Substitutions in an antibody Fv directed at a DUF1858 domain-containing protein

The target is a DUF1858 domain-containing protein from Carnobacteriaceae: MKKINLNETVYQLIQQYPELKNILVHMGFTPLQNDHLLNSVGRMMPLKKGAEQIGLDIPELIAKLEGQGFTIEENA

The starting Fv, numbered sequentially along each chain, is: VH: EVQLVQSGAEVKKPGSSVKVSCKASGYISPFLFIHWVRQAPGQGLEWIGEILVKYGATNYNQKFKDRATLTVDKSTSTAYMELSSLRSEDTAVYYCARVLFGFSGGLEEAIWGQGTLVTVSS VL: DIQMTQSPSSVSASVGDRVTITCKASQGISNYLAWYQQKPGKSPKLLIYAANNRASGVPSRFSDSGSGTDFTLTISSLQPEDFATYFCQQYKSTPLTFGGGTKVEIK

Folding the sequences together gives this model.
Amino acid sequence: MKKINLNETVYQLIQQYPELKNILVHMGFTPLQNDHLLNSVGRMMPLKKGAEQIGLDIPELIAKLEGQGFTIEENA
Amino acid sequence: EVQLVQSGAEVKKPGSSVKVSCKASGYISPFLFIHWVRQAPGQGLEWIGEILVKYGATNYNQKFKDRATLTVDKSTSTAYMELSSLRSEDTAVYYCARVLFGFSGGLEEAIWGQGTLVTVSS
Amino acid sequence: DIQMTQSPSSVSASVGDRVTITCKASQGISNYLAWYQQKPGKSPKLLIYAANNRASGVPSRFSDSGSGTDFTLTISSLQPEDFATYFCQQYKSTPLTFGGGTKVEIK
């Protein structure tokens, strides 16, 4: 089962699910193609917060990730 | 009026190690990094690596990963760069830089220390 | 590694001149480019980041154009304090890499 908590960092999630990088980039999360930013800022950036900072619609992000077979959580 | 103050010049023999300090003032942010860059006499700039101040996470230039060690002492707000197995080509001015990145690609702050000359000679 | 090729290596200019410096990346770096100014005996100072954003306190005579692989720093009217060496830097991929520098000298 592929689980994503929106409060985990983008670095951690991409380490767990390497395919997630390209999925997120195609959704408009283009800073993830910058390897330096992913390996620096991305280590501290929760997926939800990062998506908000670049202007992605969170309900749409969730729906697209669910369509890719992920189960989405948002726990503190 | 943020300043980075580096330790003084050093003269080292080949095969030894050097540890350069970089004392920073000001706040700690989860996005605040200390970068280390060197400049050989009459030459350009070469990135050694970076350390995330809050958590000590590091990224190294592969060229240096076996010889360079970056650390931070949060109690003294001091970053350190240690370079081992010194050779004559390591002679350079070593800089620390305080760098704040935004995830969207903003390089919001890049404030450099005064530099530390390390001379490696027999 | 992404190589940054900077030209010219030096330029002689007079106060009031327009100066252009080019920087070419060996691979696409989008807009992840910075420009630094370094005066003799001093540490570098950030001028421009994200290809076209001036750092705080940098005069408007400094500008950048370009994206992808080809970038140009322009000093629209050279001032006495602008005689220095200028470096570009990419921050898209590790290792972070710099251009070889362009020394702007008084004519």
């Amino acid at each position: 089962m592929k689980k994503i908590n929106l409060n985990e960092t983008v670095y951690q999630l991409i380490q767990q699910y390497p395919e997630l990088k390209n999925i997120l980039v195609h959704m408009g999360f283009t800073p993830l193609q910058n390897d330096h930013l992913l390996n620096s800022v991305g280590r501290m950036m929760p997926l939800k917060k990062g998506a908000e900072q670049i202007g992605l619609d969170i309900p749409e992000l969730i729906a697209k990730l669910e369509g890719q077979g992920f189960t989405i959580e948002e726990n503190a | 009026e943020v300043q980075l103050v580096q330790s003084g010049a050093e003269v080292k023999k080949p095969g030894s190690s050097v540890k350069v300090s970089c004392k920073a003032s000001g706040y700690i942010s989860p996005f605040l990094f200390i970068h280390w860059v060197r400049q050989a006499p009459g030459q350009g700039l070469e990135w050694i690596g970076e350390i995330l101040v809050k958590y000590g996470a590091t990224n190294y230039n592969q060229k240096f990963k076996d010889r360079a060690t970056l650390t931070v002492d949060k109690s003294t707000s001091t970053a350190y760069m240690e370079l081992s197995s010194l050779r004559s080509e390591d002679t350079a001015v070593y800089y620390c830089a305080r760098v704040l990145f935004g995830f969207s690609g903003g390089l919001e702050e890049a404030i450099w220390g005064q530099g530390t000359l390390v001379t490696v000679s027999s | 590694d992404i190589q940054m090729t900077q030209s010219p290596s030096s330029v002689s200019a007079s106060v009031g001149d327009r100066v252009t410096i080019t920087c070419k990346a060996s691979q696409g770096i989008s807009n992840y480019l910075a420009w630094y100014q370094q005066k003799p005996g001093k540490s570098p100072k950030l001028l421009i980041y994200a290809a076209n954003n001036r750092a705080s306190g940098v005069p408007s005579r400094f500008s950048d154009s370009g994206s992808g692989t080809d970038f140009t720093l322009t000093i629209s009217s050279l001032q006495p304090e602008d005689f220095a060496t200028y470096f570009c830097q990419q921050y898209k991929s590790t290792p972070l890499t710099f251009g070889g520098g362009t020394k702007v000298e008084i004519k």

All structures and changes in binding described here come from prediction, not measurement.

The first variant combines VH Phe33 to Tyr, Asn59 to Gly and Ser104 to Arg, and is expected to be a weaker binder than the starting Fv, which remains the parent sequence. Neither is placed on the target with confidence, so contacts cannot explain the difference.

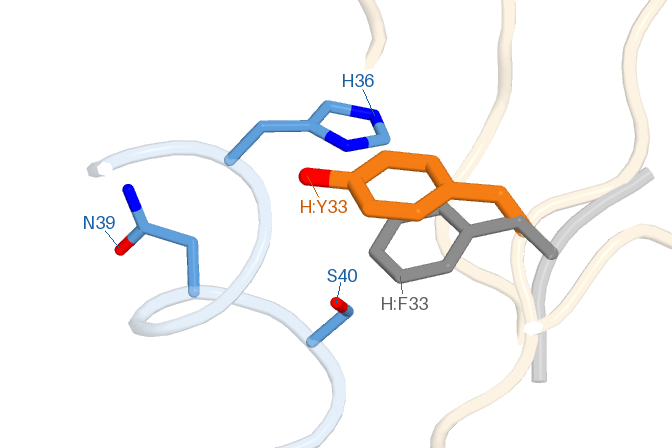
VH Phe33 to Tyr near target His36, Asn39 and Ser40, with the old side chain overlaid in gray, the new in orange and the target in blue. Only one of the repeated predictions is pictured each time, with dashes for its possible hydrogen bonds; the text counts only contacts that most of the models share.

Combining VH Phe33 to Tyr, Tyr55 to Trp and Phe101 to Trp leaves predicted binding about the same. A defined pose does emerge: VH Tyr33 hydrogen-bonds to the target Ser40 backbone, VH Trp55 meets target Met44, and VH Trp101 covers target His36, Leu37 and Val41. These contacts bring no clear advantage, and the substitutions are dropped.

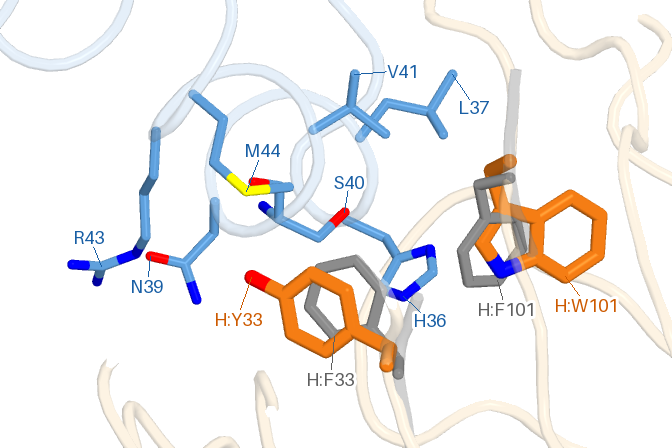
VH Phe101 to Trp and Phe33 to Tyr, with target residues including His36, Leu37, Ser40 and Val41.

The variant with VH Phe103 to Arg, VL Tyr91 to Lys and VL Ser93 to Asn is expected to be a much stronger binder and becomes the parent sequence. The previously uncertain pose is now defined, with a backbone hydrogen bond between VL Lys91 and target Asn34. VH Arg103 grazes target Gln53 and Ile54, as VL Asn93 does target Asp35 and His36. Exchanging aromatic rings for flexible, polar side chains may suit this largely polar surface, although no substitution is tested alone.

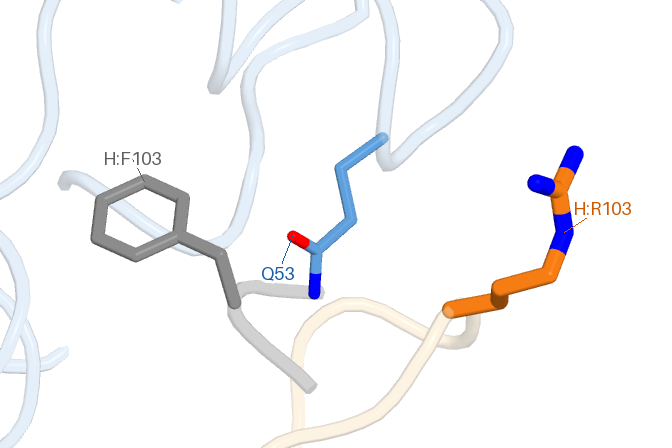
VH Phe103 to Arg, overlaid beside target Gln53.

Together, VH Tyr55 to Met, VH Gly102 to Ser and VL Tyr32 to Ser are strongly disfavored by the calculation. VH position 102 loses its backbone hydrogen bond to target Gln53, VL position 32 no longer lies against target Asn34, and VH position 55 moves from target Met44 to Met45 as the pose shifts. Glycine may allow a loop conformation that serine cannot easily adopt.

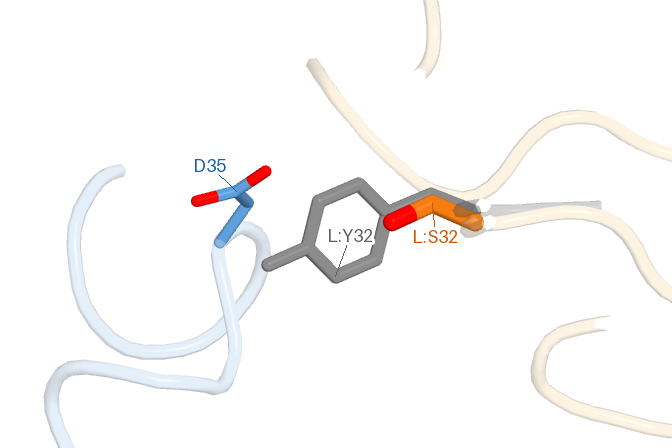
VL Tyr32 to Ser, overlaid beside target Asp35.

A variant carrying VH Phe33 to Asn, VH Arg103 to Thr and VL Tyr32 to His is expected to be a far weaker binder. It has no reliable pose. In the parent sequence, VH Phe33 rests on target Ser40 and Val41, and VL Tyr32 on target Asn34, so smaller, polar replacements plausibly remove needed packing.

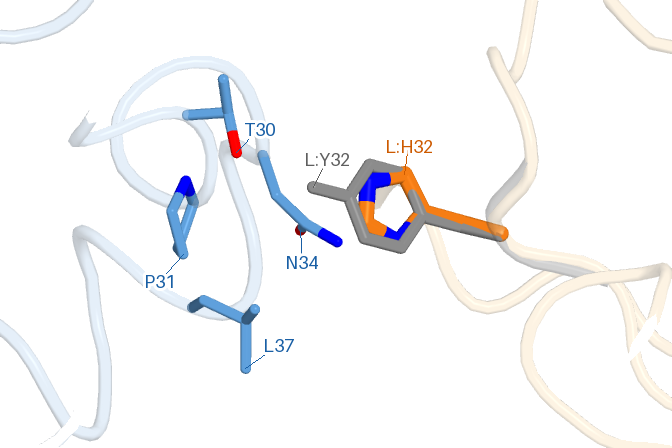
VL Tyr32 to His, overlaid on the parent pose with target Thr30, Pro31, Asn34 and Leu37.

VH Gly56 to Asp alone is essentially neutral in the calculation and is not retained. Neither residue makes lasting contact with the target, which probably explains why the added charge is tolerated.

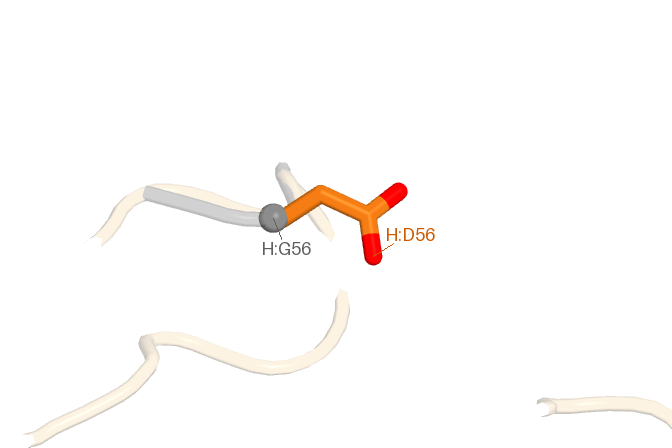
VH Gly56 to Asp, with no target residue near enough to draw.

Changing VH Phe31 to Ile, VH Gly105 to Ile and VL Lys92 to Thr is disfavored by the calculation. VH Ile31 keeps target Met45 but loses Val41, and VH Ile105 gives up faint contact with target Pro31 and Leu37. VL Thr92 preserves the backbone hydrogen bonds to target Asp35 and His36 but not the packing on Asn34. These losses may outweigh a new contact between VH Leu52 and target Val41.

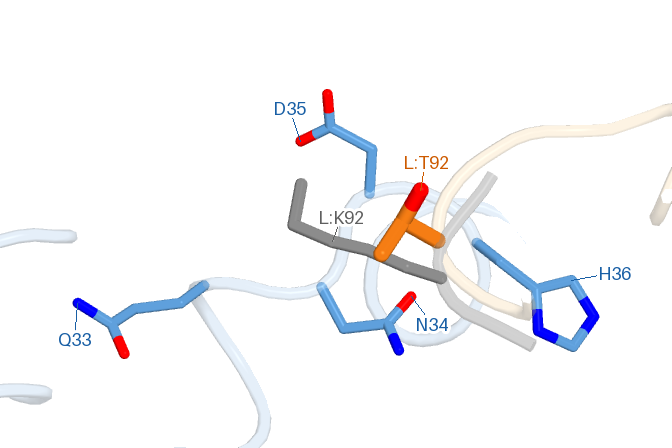
VL Lys92 to Thr with target Gln33, Asn34, Asp35 and His36.

With VL Lys91 to Arg alone, the Fv is expected to be a stronger binder, and this variant becomes the parent sequence. Both residues are positively charged and make the same backbone hydrogen bond to target Asn34, so the contacts leave the gain unexplained.

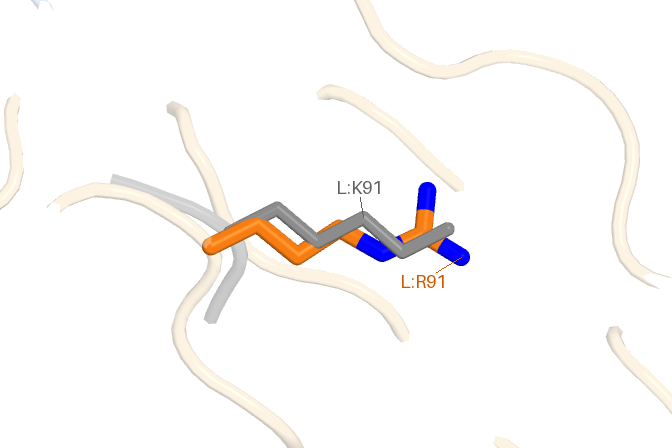
VL Lys91 to Arg, with no target residue near enough to draw.

The combination of VH Val53 to Ile, VL Arg91 to Asn and VL Asn93 to Ser is favored by the calculation and is carried forward as the parent sequence. The substituted sites change little: VH Ile53 stays off the target, VL Asn91 keeps the bond to target Asn34, and VL Ser93 only brushes target His36. The benefit may be indirect, since VH Leu52 now reaches target Ser40, VH Phe101 meets target His36, and VH Gly105 gains a backbone hydrogen bond to target Asn34.

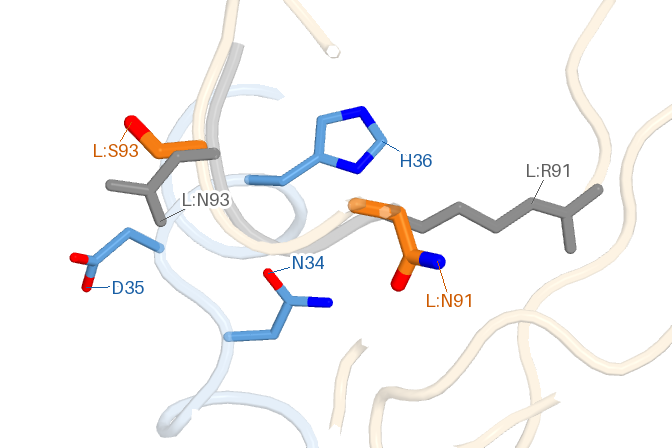
VL Arg91 to Asn and Asn93 to Ser with target Asn34, Asp35 and His36.

VL Asn91 to Ser makes little difference to predicted binding and is not adopted. The backbone hydrogen bond to target Asn34 persists, as it does with lysine and arginine, suggesting that it needs no particular side chain here.

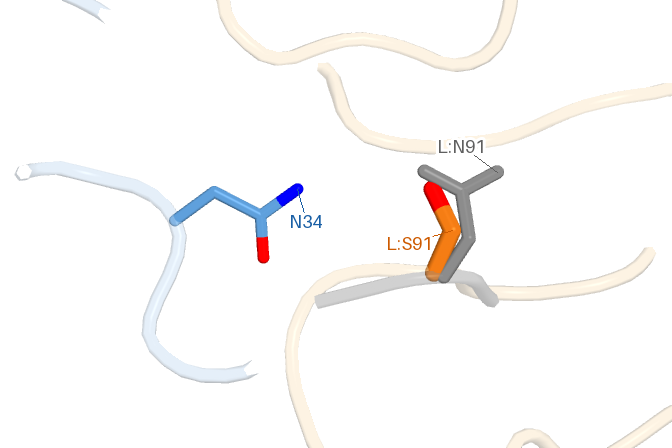
VL Asn91 to Ser beside target Asn34.

The calculation strongly disfavors VH Ala57 to Trp with VH Ser104 to His and VL Tyr32 to Asn. VH Trp57 still contacts target Met44, and VH His104 remains peripheral, near target Thr30. VL Asn32 trades ring packing on target Gln33 and Asn34 for a hydrogen bond to the latter. That trade, or the bulk of tryptophan, could be responsible.

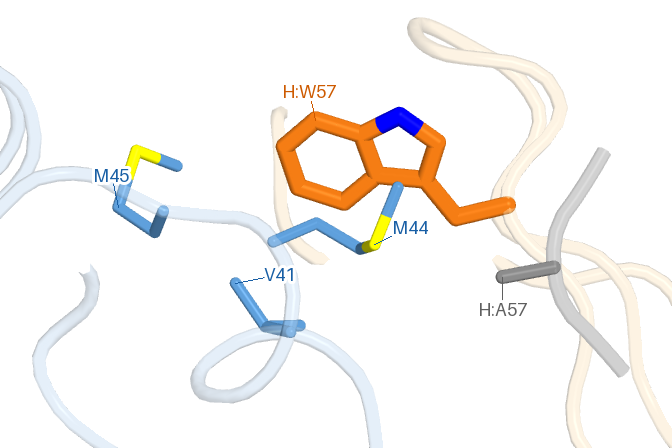
VH Ala57 to Trp with target Val41, Met44 and Met45.

The single substitution VL Tyr32 to Leu leaves expected binding roughly unchanged, and tyrosine stays. Leucine loses target Gln33, and VH Leu52 loses target Ser40, but packing against target Asn34 survives. An aromatic ring therefore seems unnecessary at this CDR-L1 position.

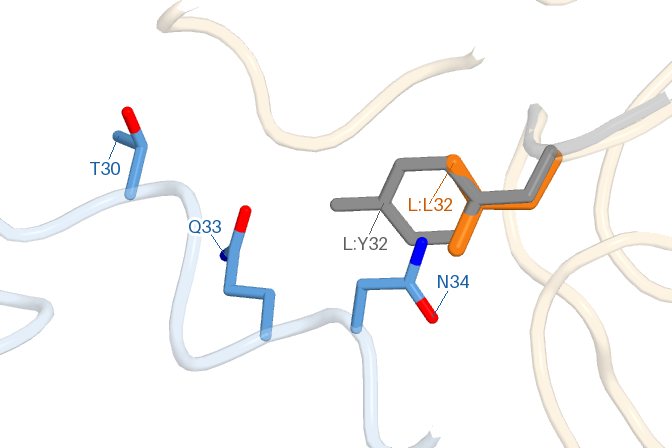
VL Tyr32 to Leu with target Thr30, Gln33 and Asn34.

With VH Glu50 to His, VH Phe101 to Leu and VL Thr94 to Asn, the Fv is expected to be a much weaker binder. It can no longer be positioned reliably. All three original residues lie against target His36, and VH Glu50 also hydrogen-bonds to it, so the substitutions probably dismantle the pocket holding this histidine.

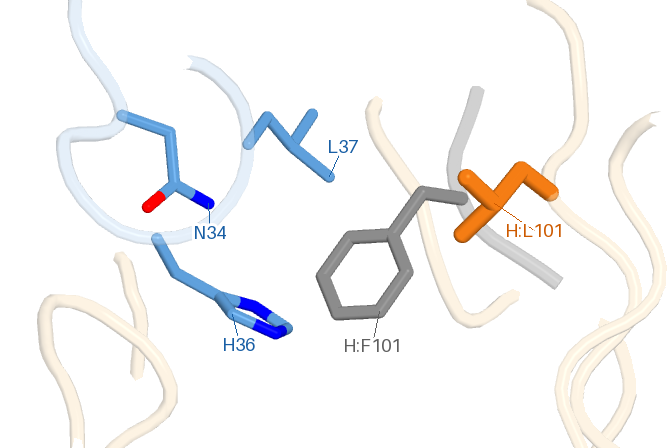
VH Phe101 to Leu, overlaid on the parent pose with target Asn34, His36 and Leu37.

Introducing VH Phe101 to Tyr, VH Arg103 to Phe and VL Asn91 to Tyr is heavily disfavored by the calculation. VH position 103 exchanges its backbone hydrogen bond to target Thr30 and packing on Ile54 for a hydrophobic target patch that includes Phe29, Pro31 and Leu32. Both tyrosines add contacts too, but the pose shifts, separating VH Phe33 from target His36 and Leu37. The extra packing apparently fails to compensate for this rearrangement.

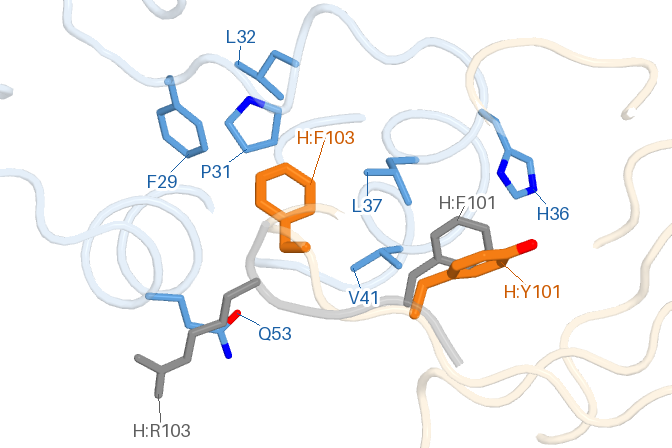
VH Arg103 to Phe and Phe101 to Tyr, overlaid near target residues including Phe29, Pro31, Leu32 and His36.

A variant with VH Glu50 to Gly, Tyr55 to Arg and Ala57 to Met is expected to be a far weaker binder. No dependable pose remains. Glycine removes the carboxylate that can accept a hydrogen bond from target His36, while added charge and bulk may spoil the CDR-H2 packing around target Met44.

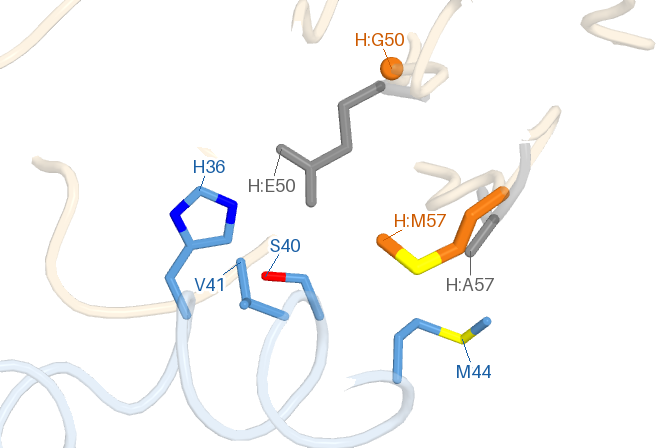
VH Ala57 to Met and Glu50 to Gly, overlaid on the parent pose with target His36, Ser40, Val41 and Met44.

VH Phe33 to Ile, by itself, is strongly disfavored by the calculation. The phenyl ring spans the helical target residues His36, Leu37, Ser40 and Val41, whereas isoleucine only skims the last two. A new hydrogen bond from VH Asn59 to target Arg43 does not offset this, suggesting that the site needs a broad, flat side chain.

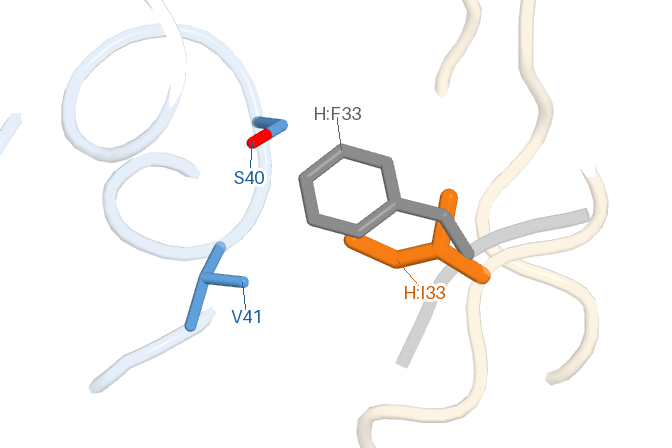
VH Phe33 to Ile, overlaid beside target Ser40 and Val41.

VH Phe101 to Val has no clear effect on predicted binding and is not kept. Valine retains target Leu37 but loses His36, and VL Tyr32 and Thr94 lose target Gln33 and His36, respectively. A smaller hydrophobic residue appears sufficient at this CDR-H3 position.

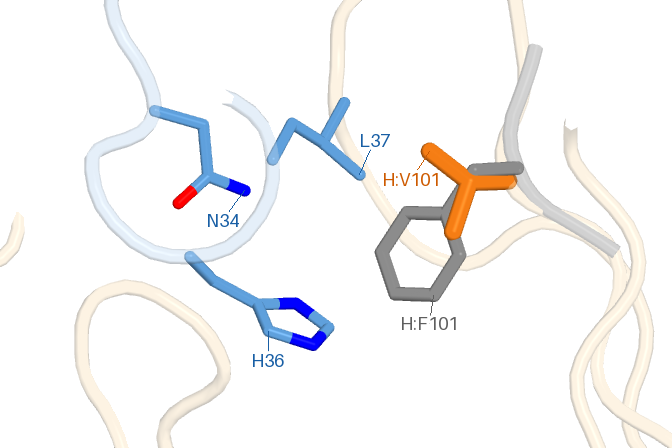
VH Phe101 to Val with target Asn34, His36 and Leu37.

The variant bearing VH Arg103 to Lys, VH Gly105 to Leu and VL Tyr32 to Trp is expected to be a weaker binder. VL Trp32 reproduces the tyrosine's contacts, but VH Lys103 loses target Thr30 and Ile54, and VH Leu105 leans on target Pro31 instead of bonding to Asn34. Loss of these CDR-H3 backbone hydrogen bonds is a plausible cause.

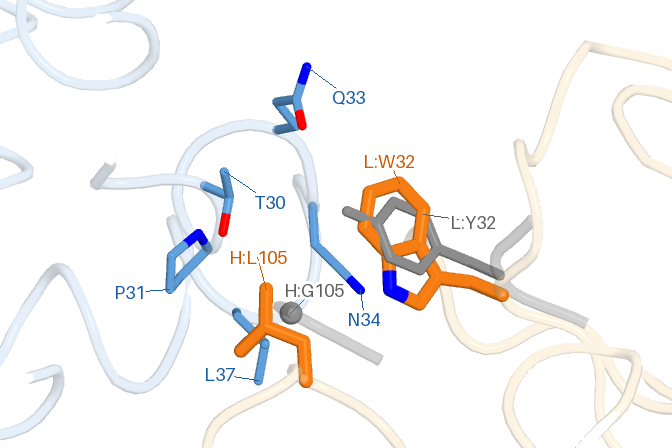
VL Tyr32 to Trp and VH Gly105 to Leu with target Thr30, Pro31, Gln33, Asn34 and Leu37.

The best design overall differs from the start by VH Val53 to Ile, VH Phe103 to Arg and VL Tyr91 to Asn. It is expected to be a much stronger binder than the starting Fv, and its interface is modelled with moderate confidence. Its sequence is: VH: EVQLVQSGAEVKKPGSSVKVSCKASGYISPFLFIHWVRQAPGQGLEWIGEILIKYGATNYNQKFKDRATLTVDKSTSTAYMELSSLRSEDTAVYYCARVLFGRSGGLEEAIWGQGTLVTVSS VL: DIQMTQSPSSVSASVGDRVTITCKASQGISNYLAWYQQKPGKSPKLLIYAANNRASGVPSRFSDSGSGTDFTLTISSLQPEDFATYFCQQNKSTPLTFGGGTKVEIK

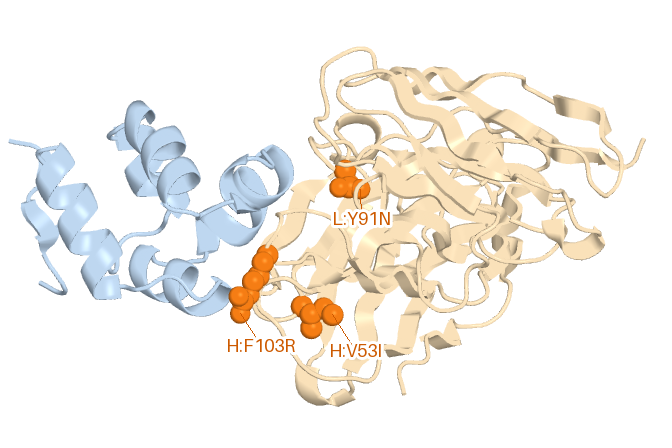
The final complex, with the target in pale blue, the Fv in pale orange and side chains that differ from the start as orange spheres.

Against this target, the predictions favor a phenyl ring at VH position 33, lying across target His36, Leu37, Ser40 and Val41. Less directly, because the evidence comes from combined substitutions, they favor VH Glu50 as a hydrogen-bond partner for target His36, VH Tyr55 and a small VH Ala57 beside target Met44, and a CDR-H3 with Arg103, Gly102 and Gly105. CDR-L3 holds target Asn34 to His36 largely through backbone hydrogen bonds, with small, polar asparagine or serine suiting VL position 91. VH position 101 and VL position 32 supply packing but accept valine and leucine, respectively. The predictions argue against shrinking VH Phe33, replacing VH Glu50 or those glycines, placing short polar residues at VL position 32, and pairing aromatic residues at VH position 103 and VL position 91.